# Tuning a minibinder against a Radical SAM family protein

Target, a Radical SAM family protein from Actinophytocola oryzae (possibly a single domain): MRNLSALGVRSIKLSGGEPTVRGDLPEIIHTIHDHGMHTVTTTNGIRIRPAVLDATERCGAEFKFSIHRPDRTNDDVLGIRSFDLIRANMATCVERGIRFGINSVVTADVTQLMAPMARFASVHGARKISFIP

Starting minibinder, 70 residues: QRYPLSREVAEAWAREGLGPIAIVELEPRPGVIRVTAYMRDESIPPRSGDIPTEEFSNAALIEVLRRLAQ

In silico complex, binder last:
Amino acid sequence: MRNLSALGVRSIKLSGGEPTVRGDLPEIIHTIHDHGMHTVTTTNGIRIRPAVLDATERCGAEFKFSIHRPDRTNDDVLGIRSFDLIRANMATCVERGIRFGINSVVTADVTQLMAPMARFASVHGARKISFIP
Amino acid sequence: QRYPLSREVAEAWAREGLGPIAIVELEPRPGVIRVTAYMRDESIPPRSGDIPTEEFSNAALIEVLRRLAQ
């Protein structure tokens, strides 16, 4: 598979707060696409409105989900019961052909969590996973 | 249990010999897992190595990362 950067396509990373709650996010994604650029939306992955999914799919954009543990103990890291919702949204992306990656903030047990998280990413169809200390 | 402070994580990272590395990225490719290390010193380009998919483990990953940190 070819990297869009290798083809000269620039990427815009949307982050800061939770981009998916913006009412104008679908229009932003379309605008970036119309200028020949690629959108990567960073999100907690908990609630993604249908209009955001539609725009992401149509524009060939992708998500980057923030997930830190490979099971429901992820809820303890985030402080909110969300793991099943995040998995459901990953499954929706796979079903719709929407590409996504995972960002994981590594804990003090860094050497013990990277492989389990990488297996989790693979099982759920993520194209890549990034570990940030 | 509270999320560990980033300083504590950075110290654990350094104890494993990974101190020069800021970000680790893993990408499946045919037959391998590509490991990319983005260096703390932004003047150093990212470094990569591959681990055969059938050999992927925590130990294999740490060994590759230690080499990339050199």

The site combines a target strand, K128 to I132, with a helical stretch, V110 to S122. The binder's first strand pairs with the target strand through backbone hydrogen bonds. Its second helix lies against target T111, M114 and A115, and its first helix reaches the target loop V106 to A108.

All structures and effects on binding here are computed, and none is measured. Each variant is built on the best design so far, the baseline, and compared with it. Mutations always name binder residues.

## The loops and the paired strand

P4T replaces a loop proline that rests on target T107. In the predictions, it appears to be neutral for binding, and the baseline stays. The threonine makes no lasting contact, which suggests that this touch on T107 is dispensable.

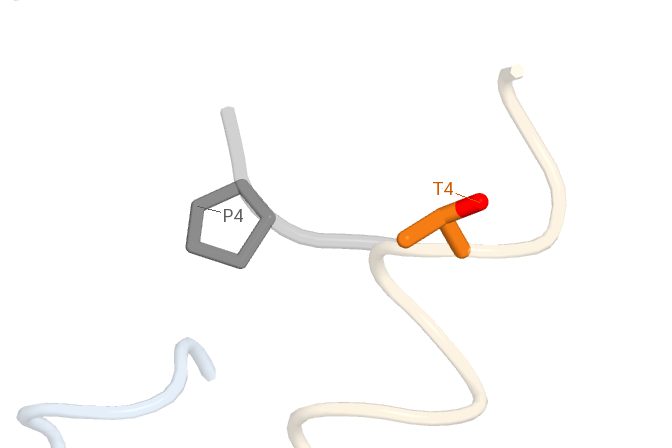
P4T, with the old binder laid onto the new pose; old side chains are gray, new ones orange and target residues blue, though none is near enough to draw here. Dashes in these pictures mark polar contacts in a single prediction; the text follows the consensus of the predictions, so the two can differ.

P4I/E25N changes the same proline along with strand residue E25, which forms a salt bridge with target K128 and a hydrogen bond to S130. The predicted verdict is greatly reduced binding. I4 loses T107, while N25 keeps the hydrogen bond but gives up K128. Since position 4 tolerates threonine, the lost charge is the likelier cause, though neither mutation is tested alone.

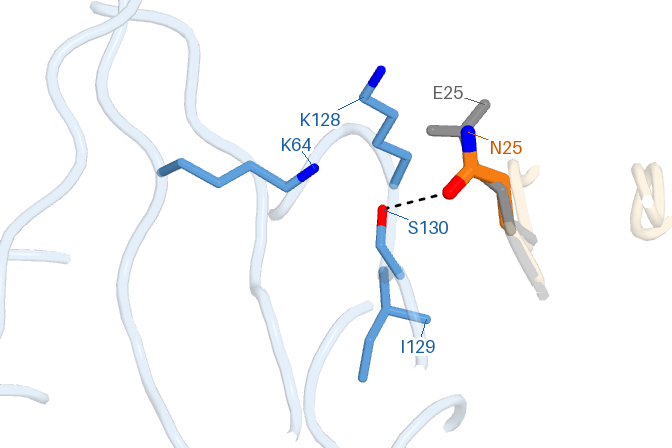
E25N with target K64, K128, I129 and S130.

E42G removes a loop side chain that has no persistent contact with the target. Scored against the baseline, its predicted binding is better, and the mutation is carried forward. The glycine is no more engaged, so the contacts do not explain the gain.

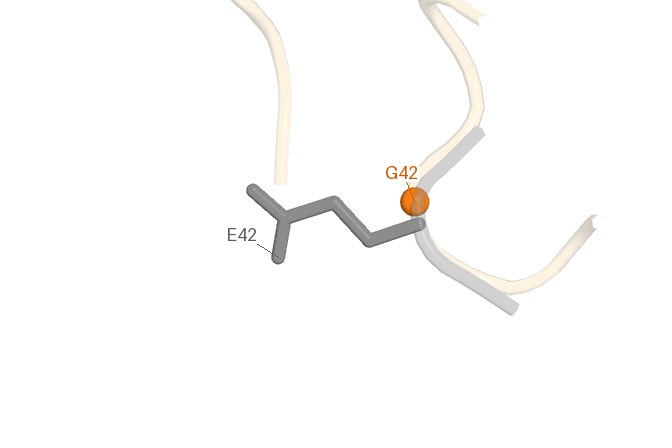
E42G, with no target residue close enough to draw.

L26Y alters a strand leucine that sits against target I129 and F131 and shares a backbone hydrogen bond with I129. It is predicted to be highly detrimental to binding. The variant cannot be placed reliably on the target, so its contacts are uncertain. A large ring with a hydroxyl may simply not fit this hydrophobic spot.

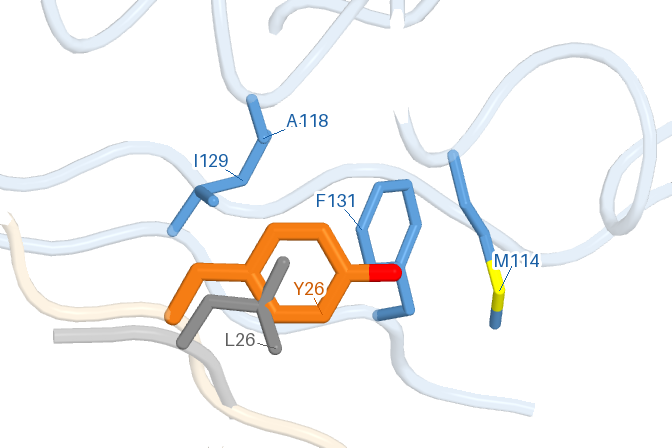
L26Y with target M114, A118, I129 and F131.

L26M/S57A changes that leucine and a loop serine that grazes target A115 and R119. Against the baseline, the pair is predicted to make a much poorer binder. M26 retains the leucine's partners and adds target M114 and A118, A57 stays marginal, and binder A12 loses target A108. The contacts give no clear explanation. Leucine's compact, branched shape may fit better than either replacement, but S57A could contribute.

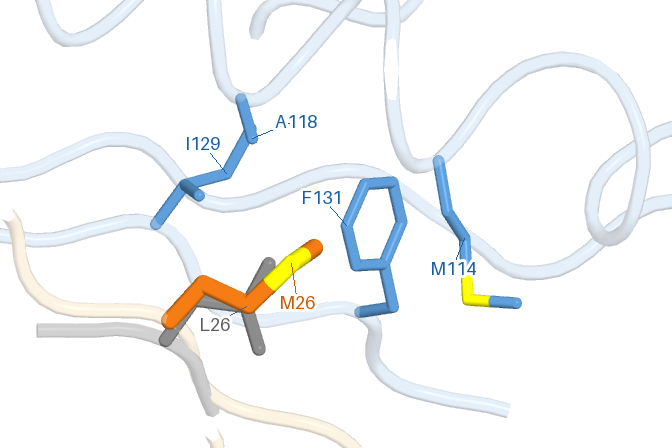
L26M with target M114, A118, I129 and F131.

E8M/I23Y replaces a first-helix glutamate lying against target A108 and a strand isoleucine that brushes target F131, I132 and P133. With both installed, the design is expected to be an inferior binder. Y23 settles on I132, but M8 leaves A108 and binder L65 loses target M114. Those losses may outweigh the new contact. The baseline still carries only E42G.

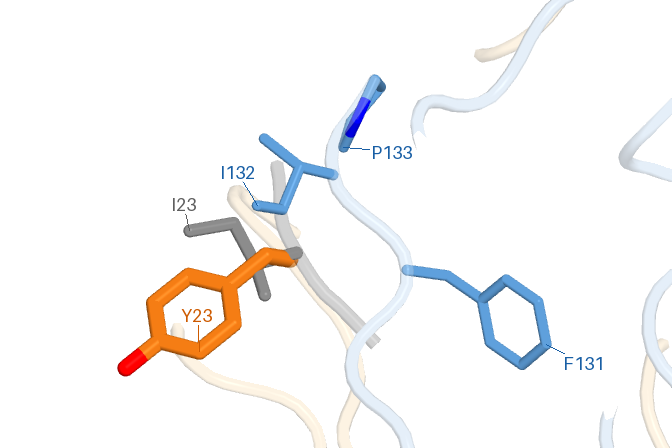
I23Y with target F131, I132 and P133.

## Around the target helix

E16H/F56L changes a first-helix residue touching target T111 and a loop phenylalanine that covers target A115 and A118, with a backbone hydrogen bond to R119. In the predictions, the pair appears to boost binding, and it joins the baseline. H16 stays on T111, while L56 only skims the phenylalanine's partners.

The second helix gains contacts: binder N58 bonds to the backbone of target M114, L61 reaches A115 and I62 reaches M114. Some packing is lost, including binder W13 on M114. The second helix may now sit more favorably, but neither mutation can take the credit alone.

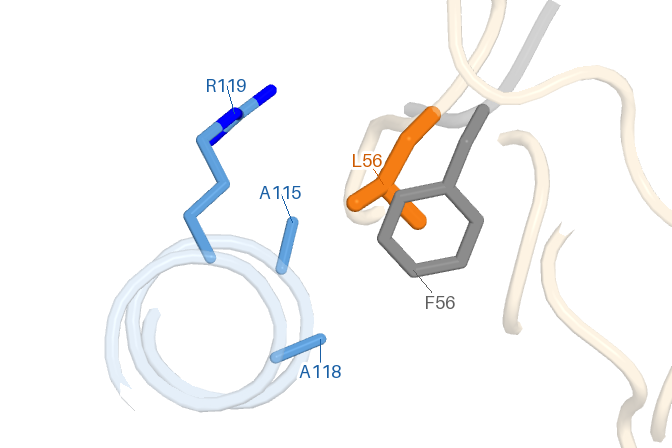
F56L with target A115, A118 and R119.

N58T replaces the second-helix asparagine that hydrogen-bonds to the target backbone at T111, Q112, M114 and A115. The computed verdict is essentially unchanged binding, so N58 stays. The threonine loses those bonds and makes only glancing contact, while binder V24 gains target M114. The network seems less essential than it looks.

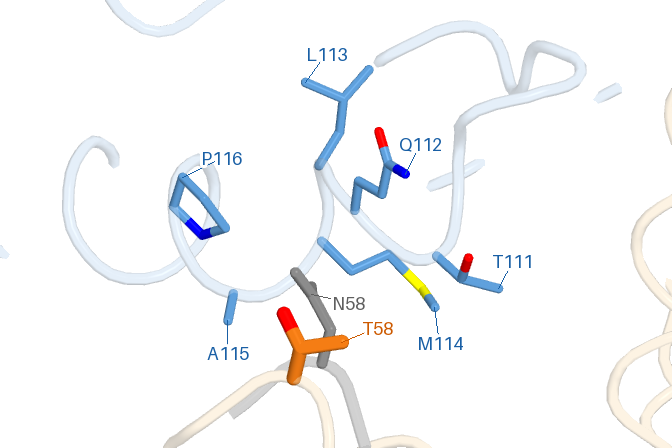
N58T with target T111 through P116.

E8W/V24L changes E8, now only just reaching target A108, and a strand valine that both packs against target F131 and pairs with its backbone. Compared with the baseline, its modelled binding is worse, and it is set aside. W8 rests on A108, and L24 keeps F131 while adding M114, but binder W13 loses target V106. The added bulk may disturb the first helix, although the two effects cannot be separated.

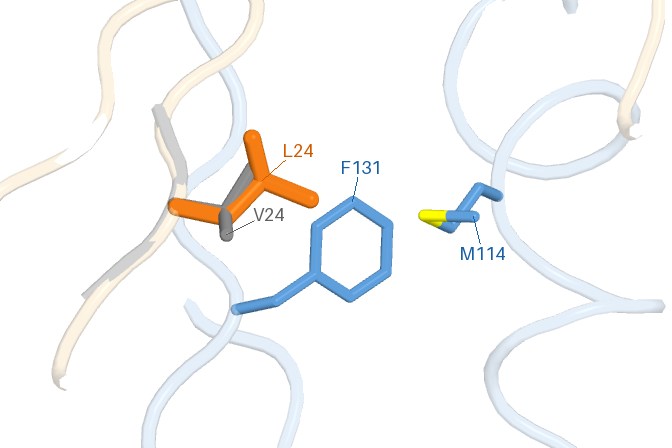
V24L with target M114 and F131.

## The two ends of the target strand

L5W enlarges a first-helix leucine that has no stable target contact. Relative to the baseline, it is predicted to be neutral for binding and is not kept. The tryptophan reaches target P133, a peripheral contact that seems to add little.

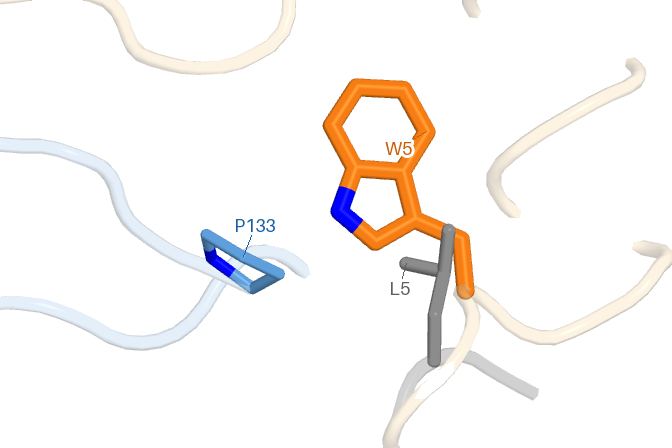
L5W with target P133.

P28F replaces a strand proline that lightly touches target S122, A126, R127 and K128. Against the baseline, it is predicted to make a better binder, and it is carried forward. F28 packs against target A118, A121 and S122 on the helix, and R127, K128 and I129 alongside. It also forms a backbone hydrogen bond with R127.

Two effects probably combine. The ring fills the space between helix and strand, and removing proline, which has no backbone NH and a restricted geometry, lets the strand pairing extend.

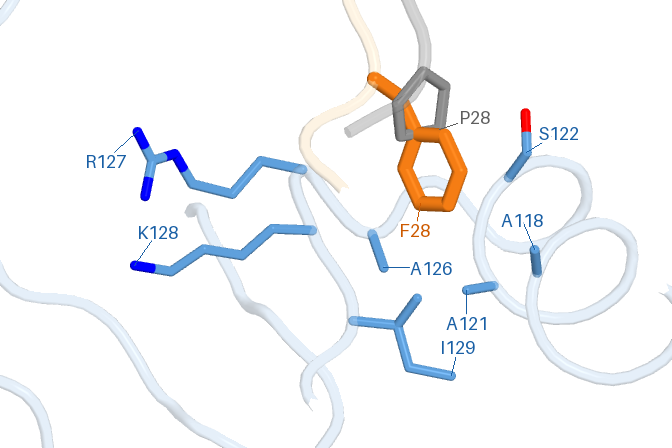
P28F with target A118, A121, S122 and A126 through I129.

F28I/L65F changes that new phenylalanine and a second-helix leucine lying on target M114. With these installed, the design is expected to bind less well and is dropped. I28 keeps the backbone bond and contact with A121 and S122, but no longer packs against A118 or R127 through I129. F65 remains on M114, while binder V24 loses its packing on target F131. This fits a role for the ring at 28, though crowding at 65 may also matter.

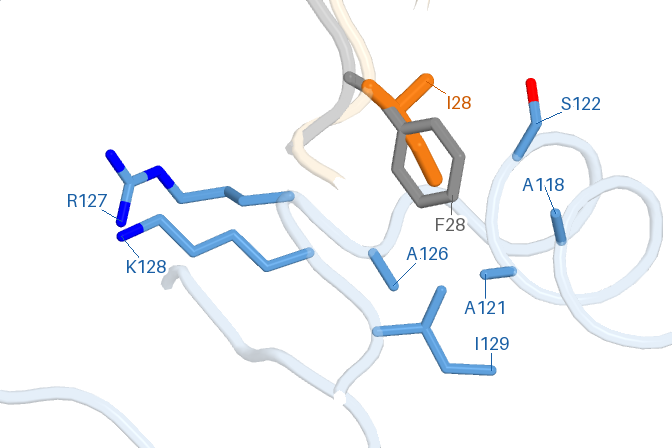
F28I with target A118, A121, S122 and A126 through I129.

## The binder helices and the rim

H16L replaces the first-helix histidine that leans on target T111. In the predictions, it appears to leave binding about the same, and H16 remains. Leucine touches T111 just as histidine and glutamate do, suggesting that this contact needs no particular chemistry.

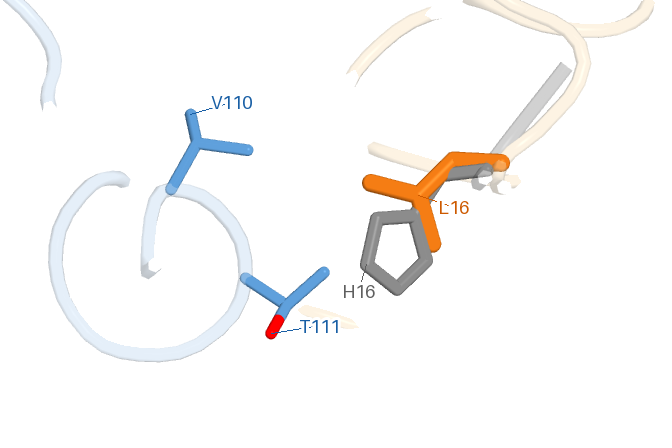
H16L with target V110 and T111.

L5M revisits the first-helix leucine, which now grazes target P133. The predicted verdict is unchanged binding, so the baseline holds. Methionine packs against P133 as tryptophan does, again with no evident benefit.

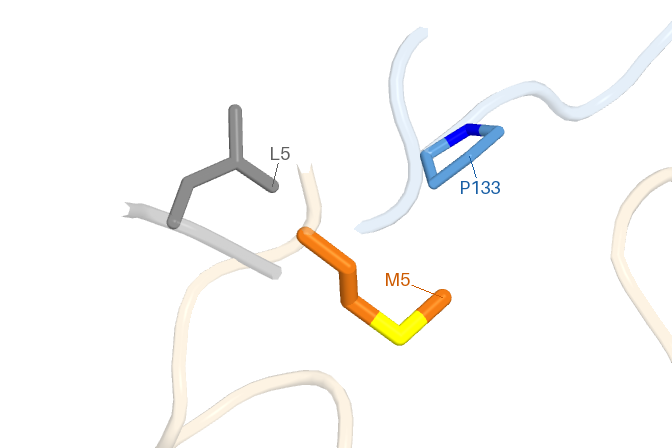
L5M with target P133, the old binder laid onto the new pose.

I23T/S57A alters two marginal residues, the strand isoleucine near target F131 to P133 and the loop serine near target A115 and R119. Scored against the baseline, its computed binding is equivalent, and neither mutation is kept. Both new side chains remain loosely engaged, which probably explains the tolerance. This also points to L26M as the likelier problem in L26M/S57A.

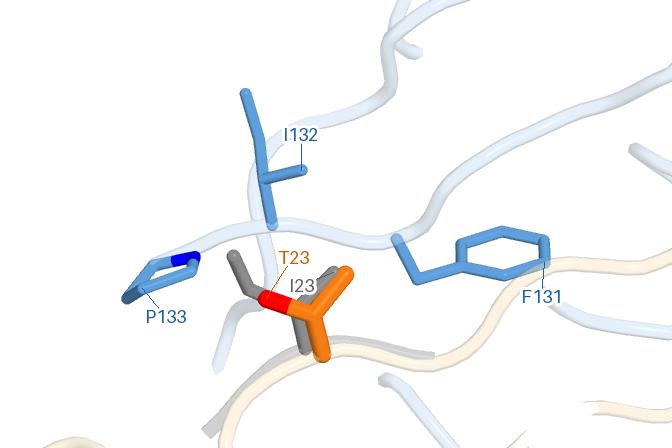
I23T with target F131, I132 and P133.

N58W puts tryptophan in place of the second-helix asparagine bonded to the backbone of the target helix. It is predicted to be strongly detrimental to binding. W58 lies against target V110, T111 and M114 without those bonds. Binder L26, L56 and I62 lose their packing on target F131, A115 and T111, respectively. Because threonine sheds the same bonds at little cost, bulk that displaces the binder is the more plausible cause.

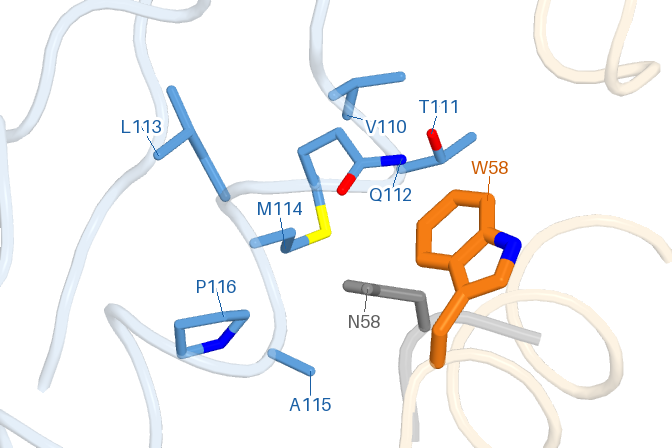
N58W with target V110 through P116.

## The whole interface

The best design carries E16H/P28F/E42G/F56L. It is predicted to bind far better than the start, and its interface is modelled with confidence.

Final sequence: QRYPLSREVAEAWARHGLGPIAIVELEFRPGVIRVTAYMRDGSIPPRSGDIPTEELSNAALIEVLRRLAQ

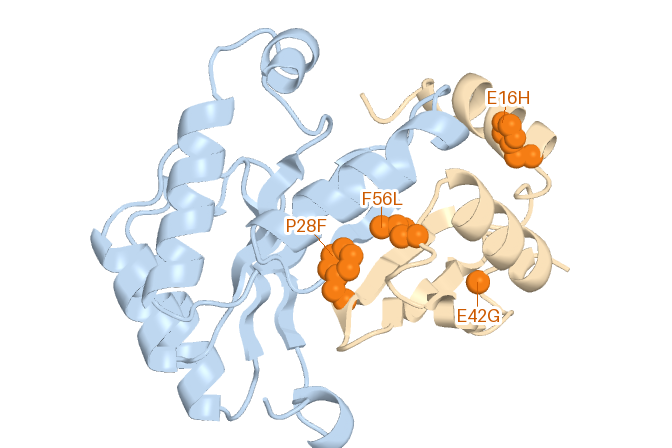
The final complex, with the target pale blue, the binder pale orange and side chains that differ from the start as orange spheres.

The predictions favor a binder strand whose positions 24, 26 and 28 pair with the backbone of target F131, I129 and R127. The preferred side chains are a compact valine at 24, leucine at 26 and an aromatic ring at 28 that spans the target's helix and strand. An acidic residue at 25 suits target K64 and K128.

Along the target helix, they favor aliphatic residues at binder 56, 61, 62 and 65, covering target T111, M114, A115 and A118, with a small polar residue at 58. Binder V9 and W13 cover target V106, T107 and V110 but are untested. Glycine at 42 is favored for reasons the contacts do not reveal.

The predictions argue against tyrosine or, probably, methionine at 26, against bulk at 58 and, less directly, against losing the charge at 25. Extra contacts at the rim, such as those on target P133, bring no predicted gain.